# Designing a minibinder against a YlbF family regulator

The target is a YlbF family regulator from Planctomycetota.

Target sequence: MDDIVALAERLGKAIAASPQAAKLNAARKALEAEAETAQLLKDYNAQARKIAQLEDQQKPVEVQDKHKLEELHNRLAASQTFKSFTIAQVEYVDLMRKVNQAISRNIGEADRTRQPPAPA

Starting binder sequence: SELQEKKYRAIEEDARQIVRRAVRRGASREEIVRLARAHFDQYAELMNSVEMERRYRRFIREVLREL

The two are predicted to dock like this:
């Protein structure tokens, strides 16, 4: 029991020490330090949230709302700092998916074909 | 970007596998929702959280329709 937790802790430390984690941390700090890009991301997320709420409520999304989102997106996409953050983010997510897949292959794959428990 | 979109789709495909396994073992609709929610939450802080919530809502709606 404690051995499993110890292995999980070692795995967590290895992930934190990975090149992917380092790259993401550095890219995040660079993005946060670049006030204009950080503000653009906040504005983009706020506008996207507004549109998502309208869609969730089945309310119309006005043309000006879509135009604003596209404008914010284009300005954000032009930022090299944001491009670097996006690449690092995708690479880190890929690492985490591979880790999860490796775990799943070894603990749960065979059990998904087992018979259900007998009814009472 | 195209690379980000590919990663969103991969997270969604992982969620479909989780749901398929849960359906095979007879999981309730409530358990399926809980499992899908937890999976998407795992990645919410790693990807854009607003987009992840939108994709979760679409995903779970489609899954529940097909049950």
């Amino acid at each position: 029991m404690d051995d499993i937790v110890a292995l999980a802790e070692r795995l967590g430390k290895a992930i934190a020490a990975s090149p992917q984690a380092a790259k993401l941390n550095a890219a995040r700090k660079a993005l946060e330090a670049e006030a204009e890009t950080a503000q653009l991301l906040k504005d983009y997320n706020a506008q996207a949230r507004k549109i998502a709420q309208l869609e969730d409520q089945q309310k119309p999304v006005e043309v000006q709302d879509k135009h604003k989102l596209e404008e914010l997106h284009n300005r954000l996409a032009a930022s090299q700092t944001f491009k670097s953050f996006t690449i690092a983010q995708v690479e880190y997510v890929d690492l985490m998916r591979k880790v999860n897949q490796a775990i799943s292959r070894n603990i749960g794959e065979a059990d998904r074909t087992r018979q259900p428990p007998a009814p009472a | 970007s195209e690379l980000q979109e590919k990663k969103y789709r991969a997270i969604e495909e992982d969620a479909r596998q989780i749901v398929r396994r849960a359906v095979r073992r007879g999981a309730s609709r409530e358990e399926i929702v809980r499992l899908a929610r937890a999976h998407f939450d795992q990645y919410a802080e790693l990807m854009n959280s607003v987009e992840m919530e939108r994709r979760y809502r679409r995903f779970i709606r489609e899954v529940l329709r097909e049950l």

All structures and outcomes here are computed rather than measured, with effects on binding inferred from models of the complex.

## Step 1: Asp14 to Ala, Arg24 to Pro, Met47 to Leu

Predicted binding is about unchanged, and the starting design stays. In that design, binder Asp14 forms a salt bridge with target Arg97, Met47 rests against target Gln89 and Val93, and Arg24 has no steady partner. Alanine cannot form that bridge, and proline tends to disrupt helices. The variant has no reliable pose, however, so the contacts cannot explain the tie.

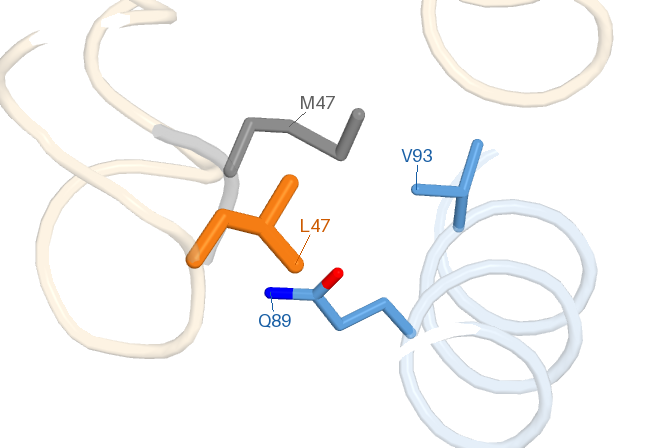
Binder Met47 to Leu near target Gln89 and Val93, with the old side chain gray, the new one orange and target residues blue. Only one of the repeated predictions is pictured each time, with dashes for its possible hydrogen bonds; a bond that most other predictions lack is treated as absent in the text.

## Step 2: Leu3 to Met, Tyr43 to Glu, Val50 to Thr

The modelled interaction gets weaker. Tyr43, on the binder's second helix, lies against target Val93 and Arg97 and hydrogen bonds to Asn100. Leu3 touches target Val90, and Val50 touches Ala48 and Arg49. Losing the ring and making position 50 polar may both cost packing, but the variant's placement is uncertain.

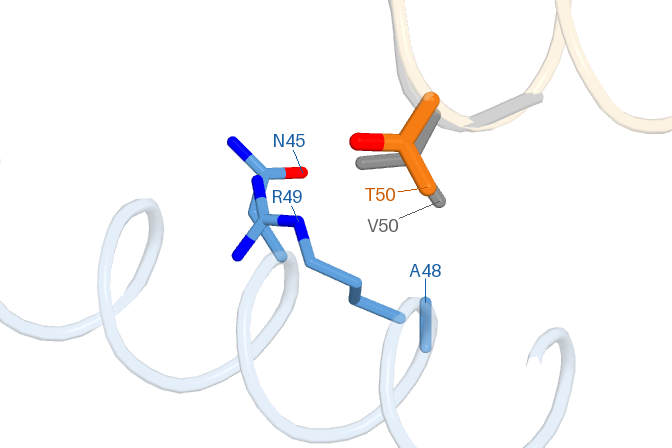
Val50 to Thr, laid onto the earlier pose, near target Asn45, Ala48 and Arg49.

## Step 3: Leu3 to Thr, Ala10 to Trp

This pair underperforms in silico. Threonine offers target Val90 less nonpolar surface than leucine, and tryptophan may be too bulky where Ala10, on the first helix, meets target Arg97. No dependable pose is available to test either idea.

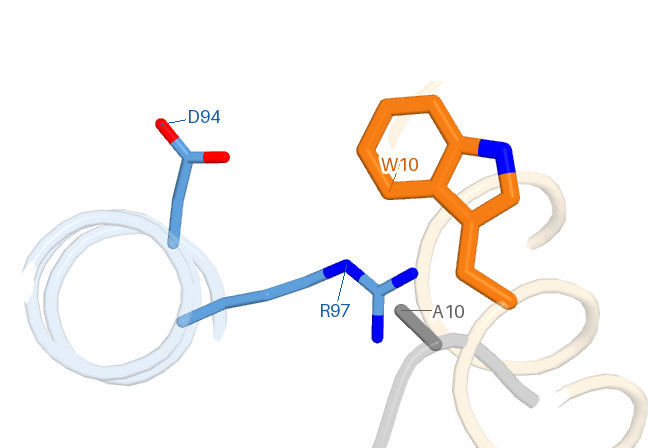
Ala10 to Trp near target Asp94 and Arg97.

## Step 4: Lys7 to Leu, Asp14 to Gly

The result is a poorer predicted binder, with no settled pose. Lys7 leans on target Val90 and forms a salt bridge with Asp94, although it also sits near the like charge of Arg97. The mutations remove both this bridge and the one from Asp14, and their effects cannot be separated.

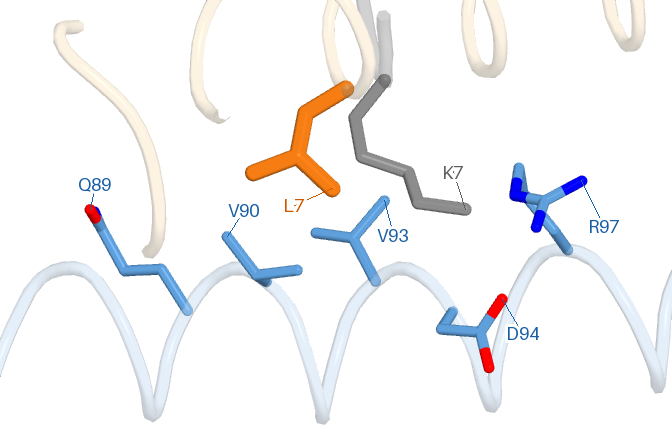
Lys7 to Leu near target Gln89, Val90, Val93, Asp94 and Arg97.

## Step 5: Ile11 to Val, Val50 to Lys

These mutations are predicted to weaken binding. Valine shortens the side chain that reaches target Val93, while lysine brings positive charge toward target Arg49. Both are plausible costs, though the model cannot place this variant with confidence.

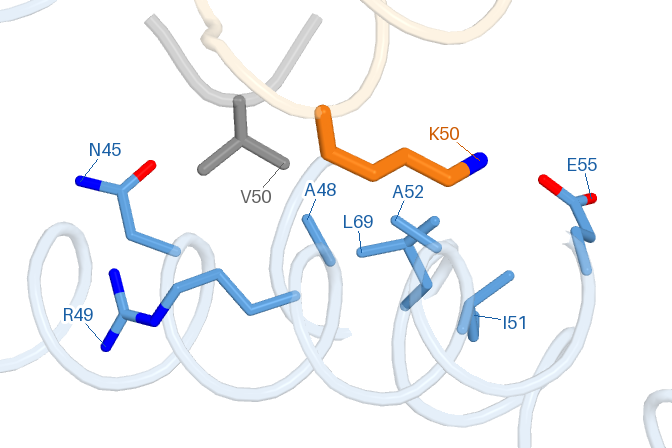
Val50 to Lys near target Asn45, Ala48, Arg49, Ile51, Ala52, Glu55 and Leu69.

## Step 6: Tyr43 to Glu, Leu46 to Gly

Again the modelled interaction gets weaker, and the pose is unresolved. Binder Leu46 covers target Tyr92 and Val93 and makes a backbone hydrogen bond to Gln89. Removing its side chain along with the Tyr43 ring probably strips much of the nonpolar cover from Val93.

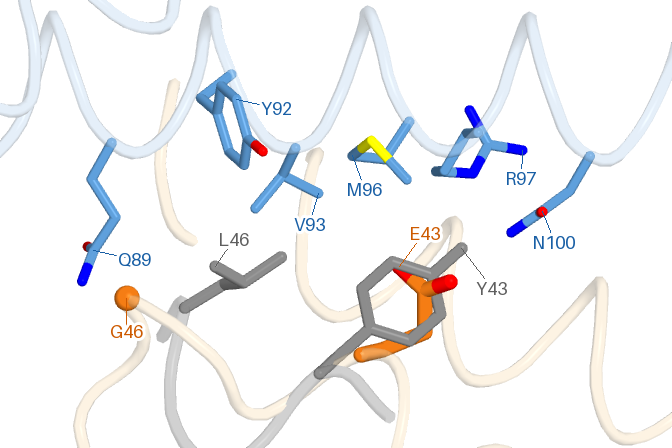
Leu46 to Gly and Tyr43 to Glu, laid onto the earlier pose, near target Gln89, Tyr92, Val93, Met96, Arg97 and Asn100.

## Step 7: Ser1 to Val, Tyr43 to Ser

The variant underperforms the starting design in silico and lacks a trustworthy pose. Ser1 only grazes target Thr86, so position 43 is the likelier cause. Serine keeps a hydroxyl group but has neither tyrosine's reach nor its flat packing surface.

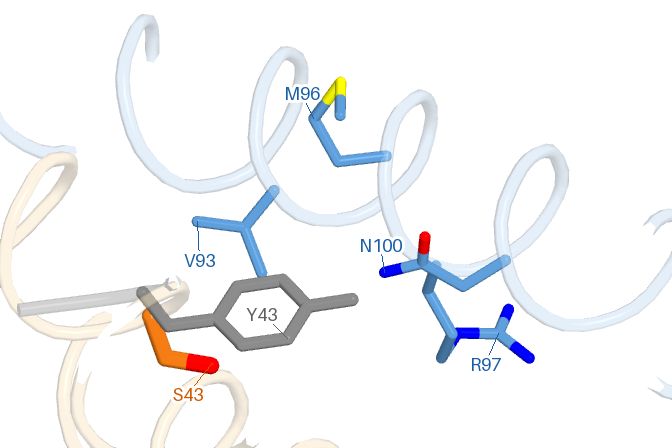
Tyr43 to Ser near target Val93, Met96, Arg97 and Asn100.

## Step 8: Gln4 to Leu, Lys7 to Ala

This is a far better predicted binder, and both mutations are carried forward. Leu4 keeps the contact with target Thr86 but gives up glutamine's packing on Val90 and hydrogen bond to Gln89. Ala7 only brushes Val90, and the salt bridge to Asp94 is gone.

Lost contacts hardly explain a gain. Removing lysine may relieve repulsion from target Arg97, and both new residues favor helices. Lys7 to Leu also removes the charge in step 4 without a gain, but there Asp14 is lost too. Neither mutation can take the credit alone.

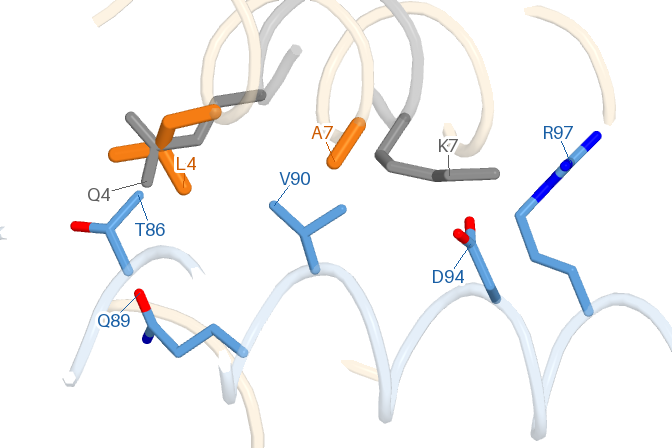
Gln4 to Leu and Lys7 to Ala near target Thr86, Gln89, Val90, Asp94 and Arg97.

## Step 9: Ile11 to Thr, Val50 to Thr

Against the new best design so far, predicted binding weakens. Ile11 sits firmly on target Val93, whereas Thr11 only skims Val93 and Arg97. Val50 now contacts target Asn45, Ala48 and Arg49, and Thr50 keeps just Ala48. Threonine is branched like the residues it replaces, so the result suggests that these sites need nonpolar surface as well as shape.

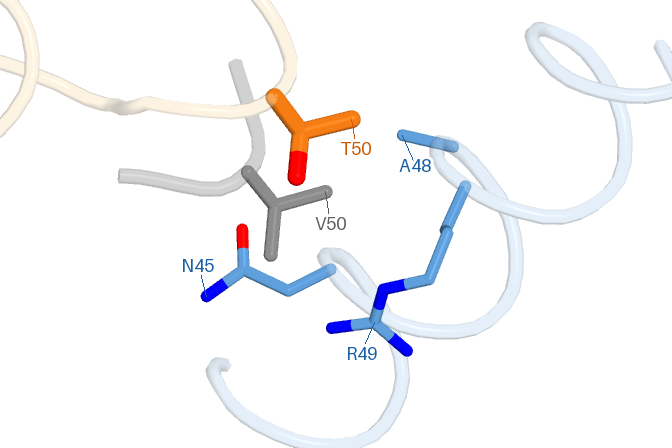
Val50 to Thr near target Asn45, Ala48 and Arg49.

## Step 10: Ala10 to Gly, Ala15 to Gly

The modelled interaction gets stronger, and this becomes the best design so far. Where Ala10 presses against target Arg97, Gly10 makes a backbone hydrogen bond to it. Binder Asp14 also gains packing and a hydrogen bond with target Gln101. Position 15 has no steady contact before or after.

Glycine usually destabilizes a helix, but here removing a methyl group may let the first helix settle closer to the target. An indirect effect from Gly15 remains possible.

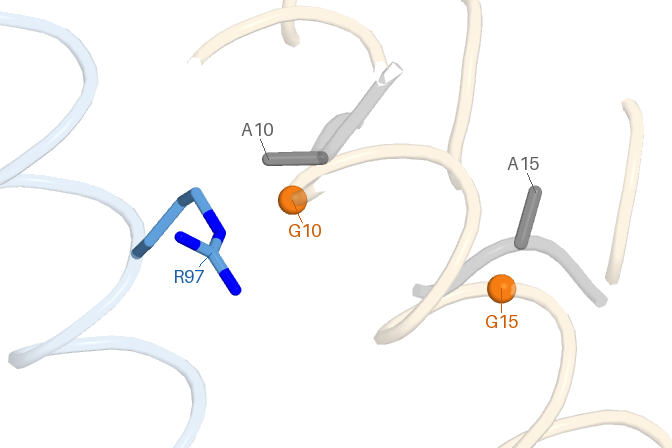
Ala10 to Gly and Ala15 to Gly, with target Arg97.

## Step 11: Asp14 to Glu, Glu31 to Arg, Arg54 to Gln

Together these are predicted to weaken binding sharply. Glu14 retains the salt bridge to target Arg97 and the hydrogen bond to Gln101, but no longer packs against Gln101. Gln54 trades a glancing contact with target Glu55 for packing on Ala52 and a hydrogen bond to the Ala48 backbone. Position 31 stays out of steady contact.

These shifts do not account for so large a drop. The longer glutamate may fit less well, or the charge changes may matter.

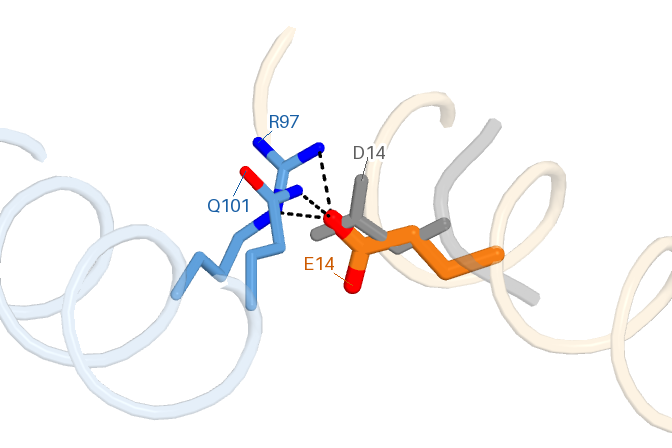
Asp14 to Glu near target Arg97 and Gln101.

## Step 12: Ser1 to Tyr, Tyr43 to Gln

A far poorer predicted binder results, with no reliable pose. Glutamine can form hydrogen bonds but cannot lay a ring across target Val93 and Arg97. This fits the earlier substitutions at position 43, although the bulky Tyr1 could contribute.

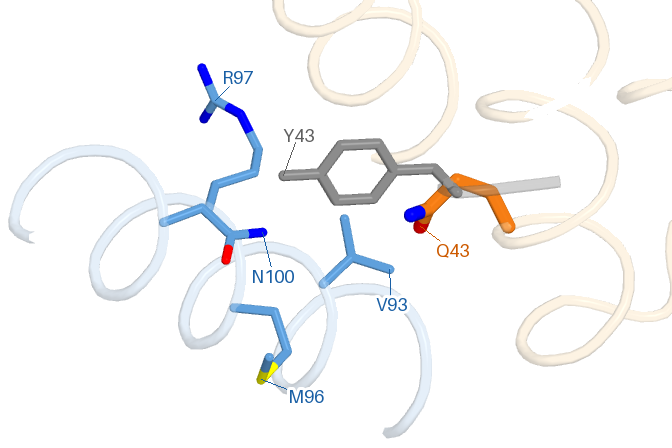
Tyr43 to Gln near target Val93, Met96, Arg97 and Asn100.

## Step 13: Asp41 to Glu, Tyr43 to Phe

The variant performs about equally in silico and is not carried forward. Phe43 loses the hydrogen bond to target Asn100, keeps Val93 and Arg97, and adds contact with Met96. Neither residue at position 41 steadily touches the target. The ring therefore appears to matter more than the hydroxyl group.

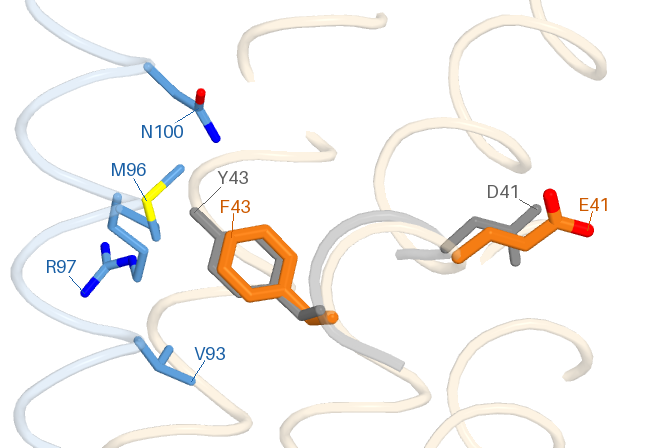
Tyr43 to Phe and Asp41 to Glu, with target Val93, Met96, Arg97 and Asn100.

## Step 14: Gln17 to Glu, Asn48 to Gly, Ser49 to Ala

These mutations are predicted to strengthen binding, and all three join the best design so far. None of the new residues has a steady target contact. The hydrogen bond from binder Asn48 to target Asn45 disappears, as does the packing of Tyr43 on Val93, so the contacts leave the gain unexplained. Glycine may ease the loop between the second and third helices, and alanine may steady the start of the third.

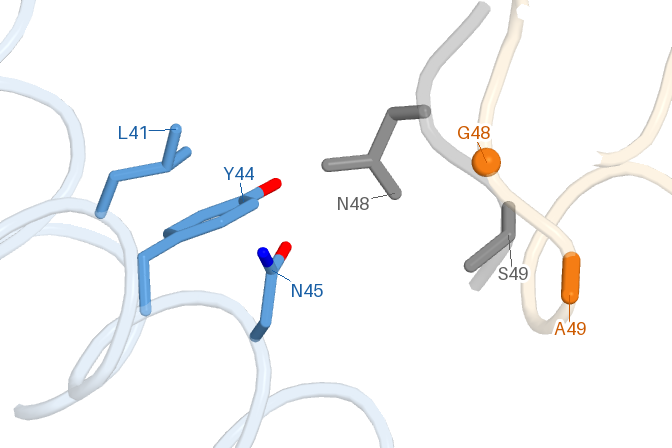
Asn48 to Gly and Ser49 to Ala near target Leu41, Tyr44 and Asn45.

## Step 15: Ile11 to Phe, Tyr43 to Phe

The modelled interaction gets much weaker, and the pose becomes uncertain. Because Phe43 is tolerated in step 13, suspicion falls on Phe11, which may crowd target Val93. The background has changed since then, however, so losing the hydrogen bond from Tyr43 to Asn100 could now cost more.

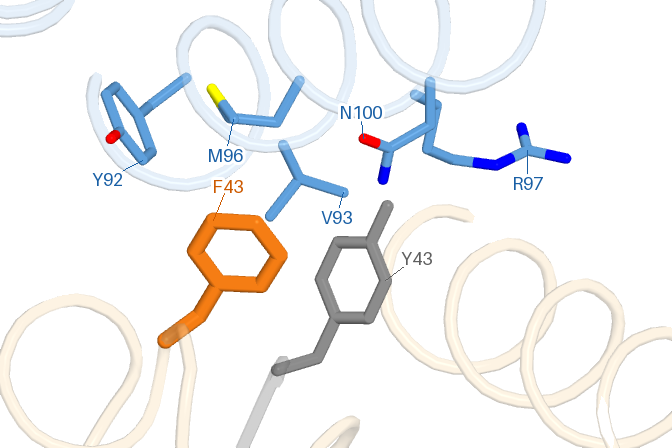
Tyr43 to Phe near target Tyr92, Val93, Met96, Arg97 and Asn100.

## Step 16: Gly10 to Ala, Val50 to Ala

This pair underperforms badly in silico. Ala10 returns to packing against target Arg97 in place of the backbone hydrogen bond. Binder Asp14 loses its contacts with Gln101, and Arg21 loses a hydrogen bond to the Ser104 backbone. Ala50 still touches target Arg49, and binder Arg54 gains contact with Ala52. The reversal of step 10's contacts supports a role for Gly10, though the smaller residue at position 50 may share the blame.

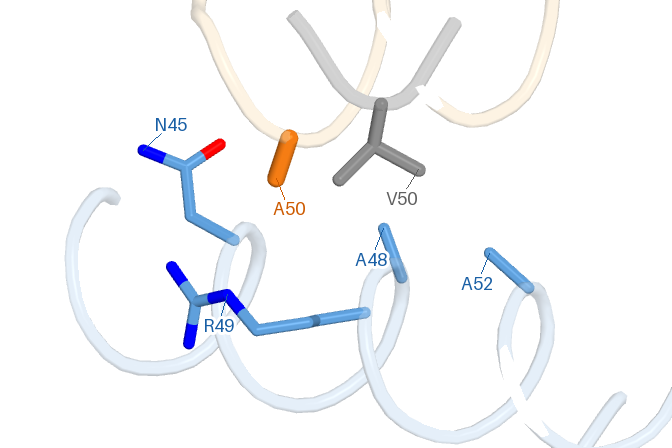
Val50 to Ala near target Asn45, Ala48, Arg49 and Ala52.

## The final design

The best design overall comes from step 14 and carries Leu4, Ala7, Gly10, Gly15, Glu17, Gly48 and Ala49. It is a far better predicted binder than the start, with a confidently modelled interface.

Final sequence: SELLEKAYRGIEEDGREIVRRAVRRGASREEIVRLARAHFDQYAELMGAVEMERRYRRFIREVLREL

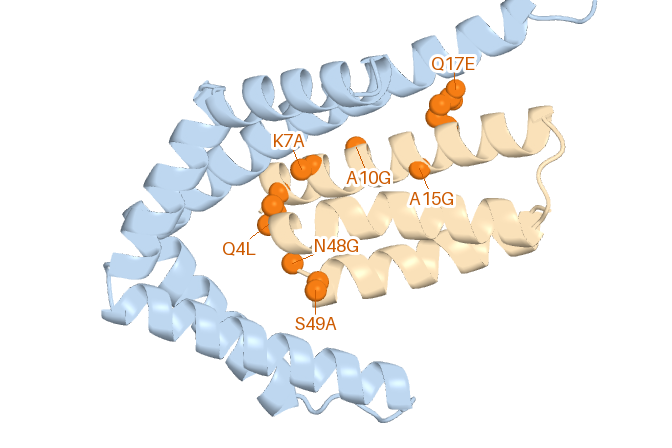
The final complex, with the target pale blue, the binder pale orange and side chains that differ from the start as orange spheres.

## What this target wants from a binder

The predictions favor nonpolar cover around target Val93, supplied by binder Ile11, Leu46 and Met47. At position 11, isoleucine fares better than smaller, polar or aromatic replacements. Position 43 appears to need an aromatic ring against target Arg97, with tyrosine adding a hydrogen bond to Asn100.

Along the first helix, the models favor Leu4 paired with a small, uncharged Ala7 near target Val90, glycine at position 10 beside Arg97, and aspartate at position 14 to engage Arg97 and Gln101. At the edges, binder Val50 meets target Arg49, Gln42 hydrogen bonds to Asn100, Arg21 reaches Ser104, and Arg57 forms a salt bridge with Asp56, though the last three are never varied. Gly48 and Ala49, together with Glu17, seem to help indirectly.

The predictions argue against bulk at positions 10 and 11, nonaromatic polar residues at 43, polar or smaller residues at 50, and probably positive charge at 7. Because every step combines mutations, each of these preferences remains an inference.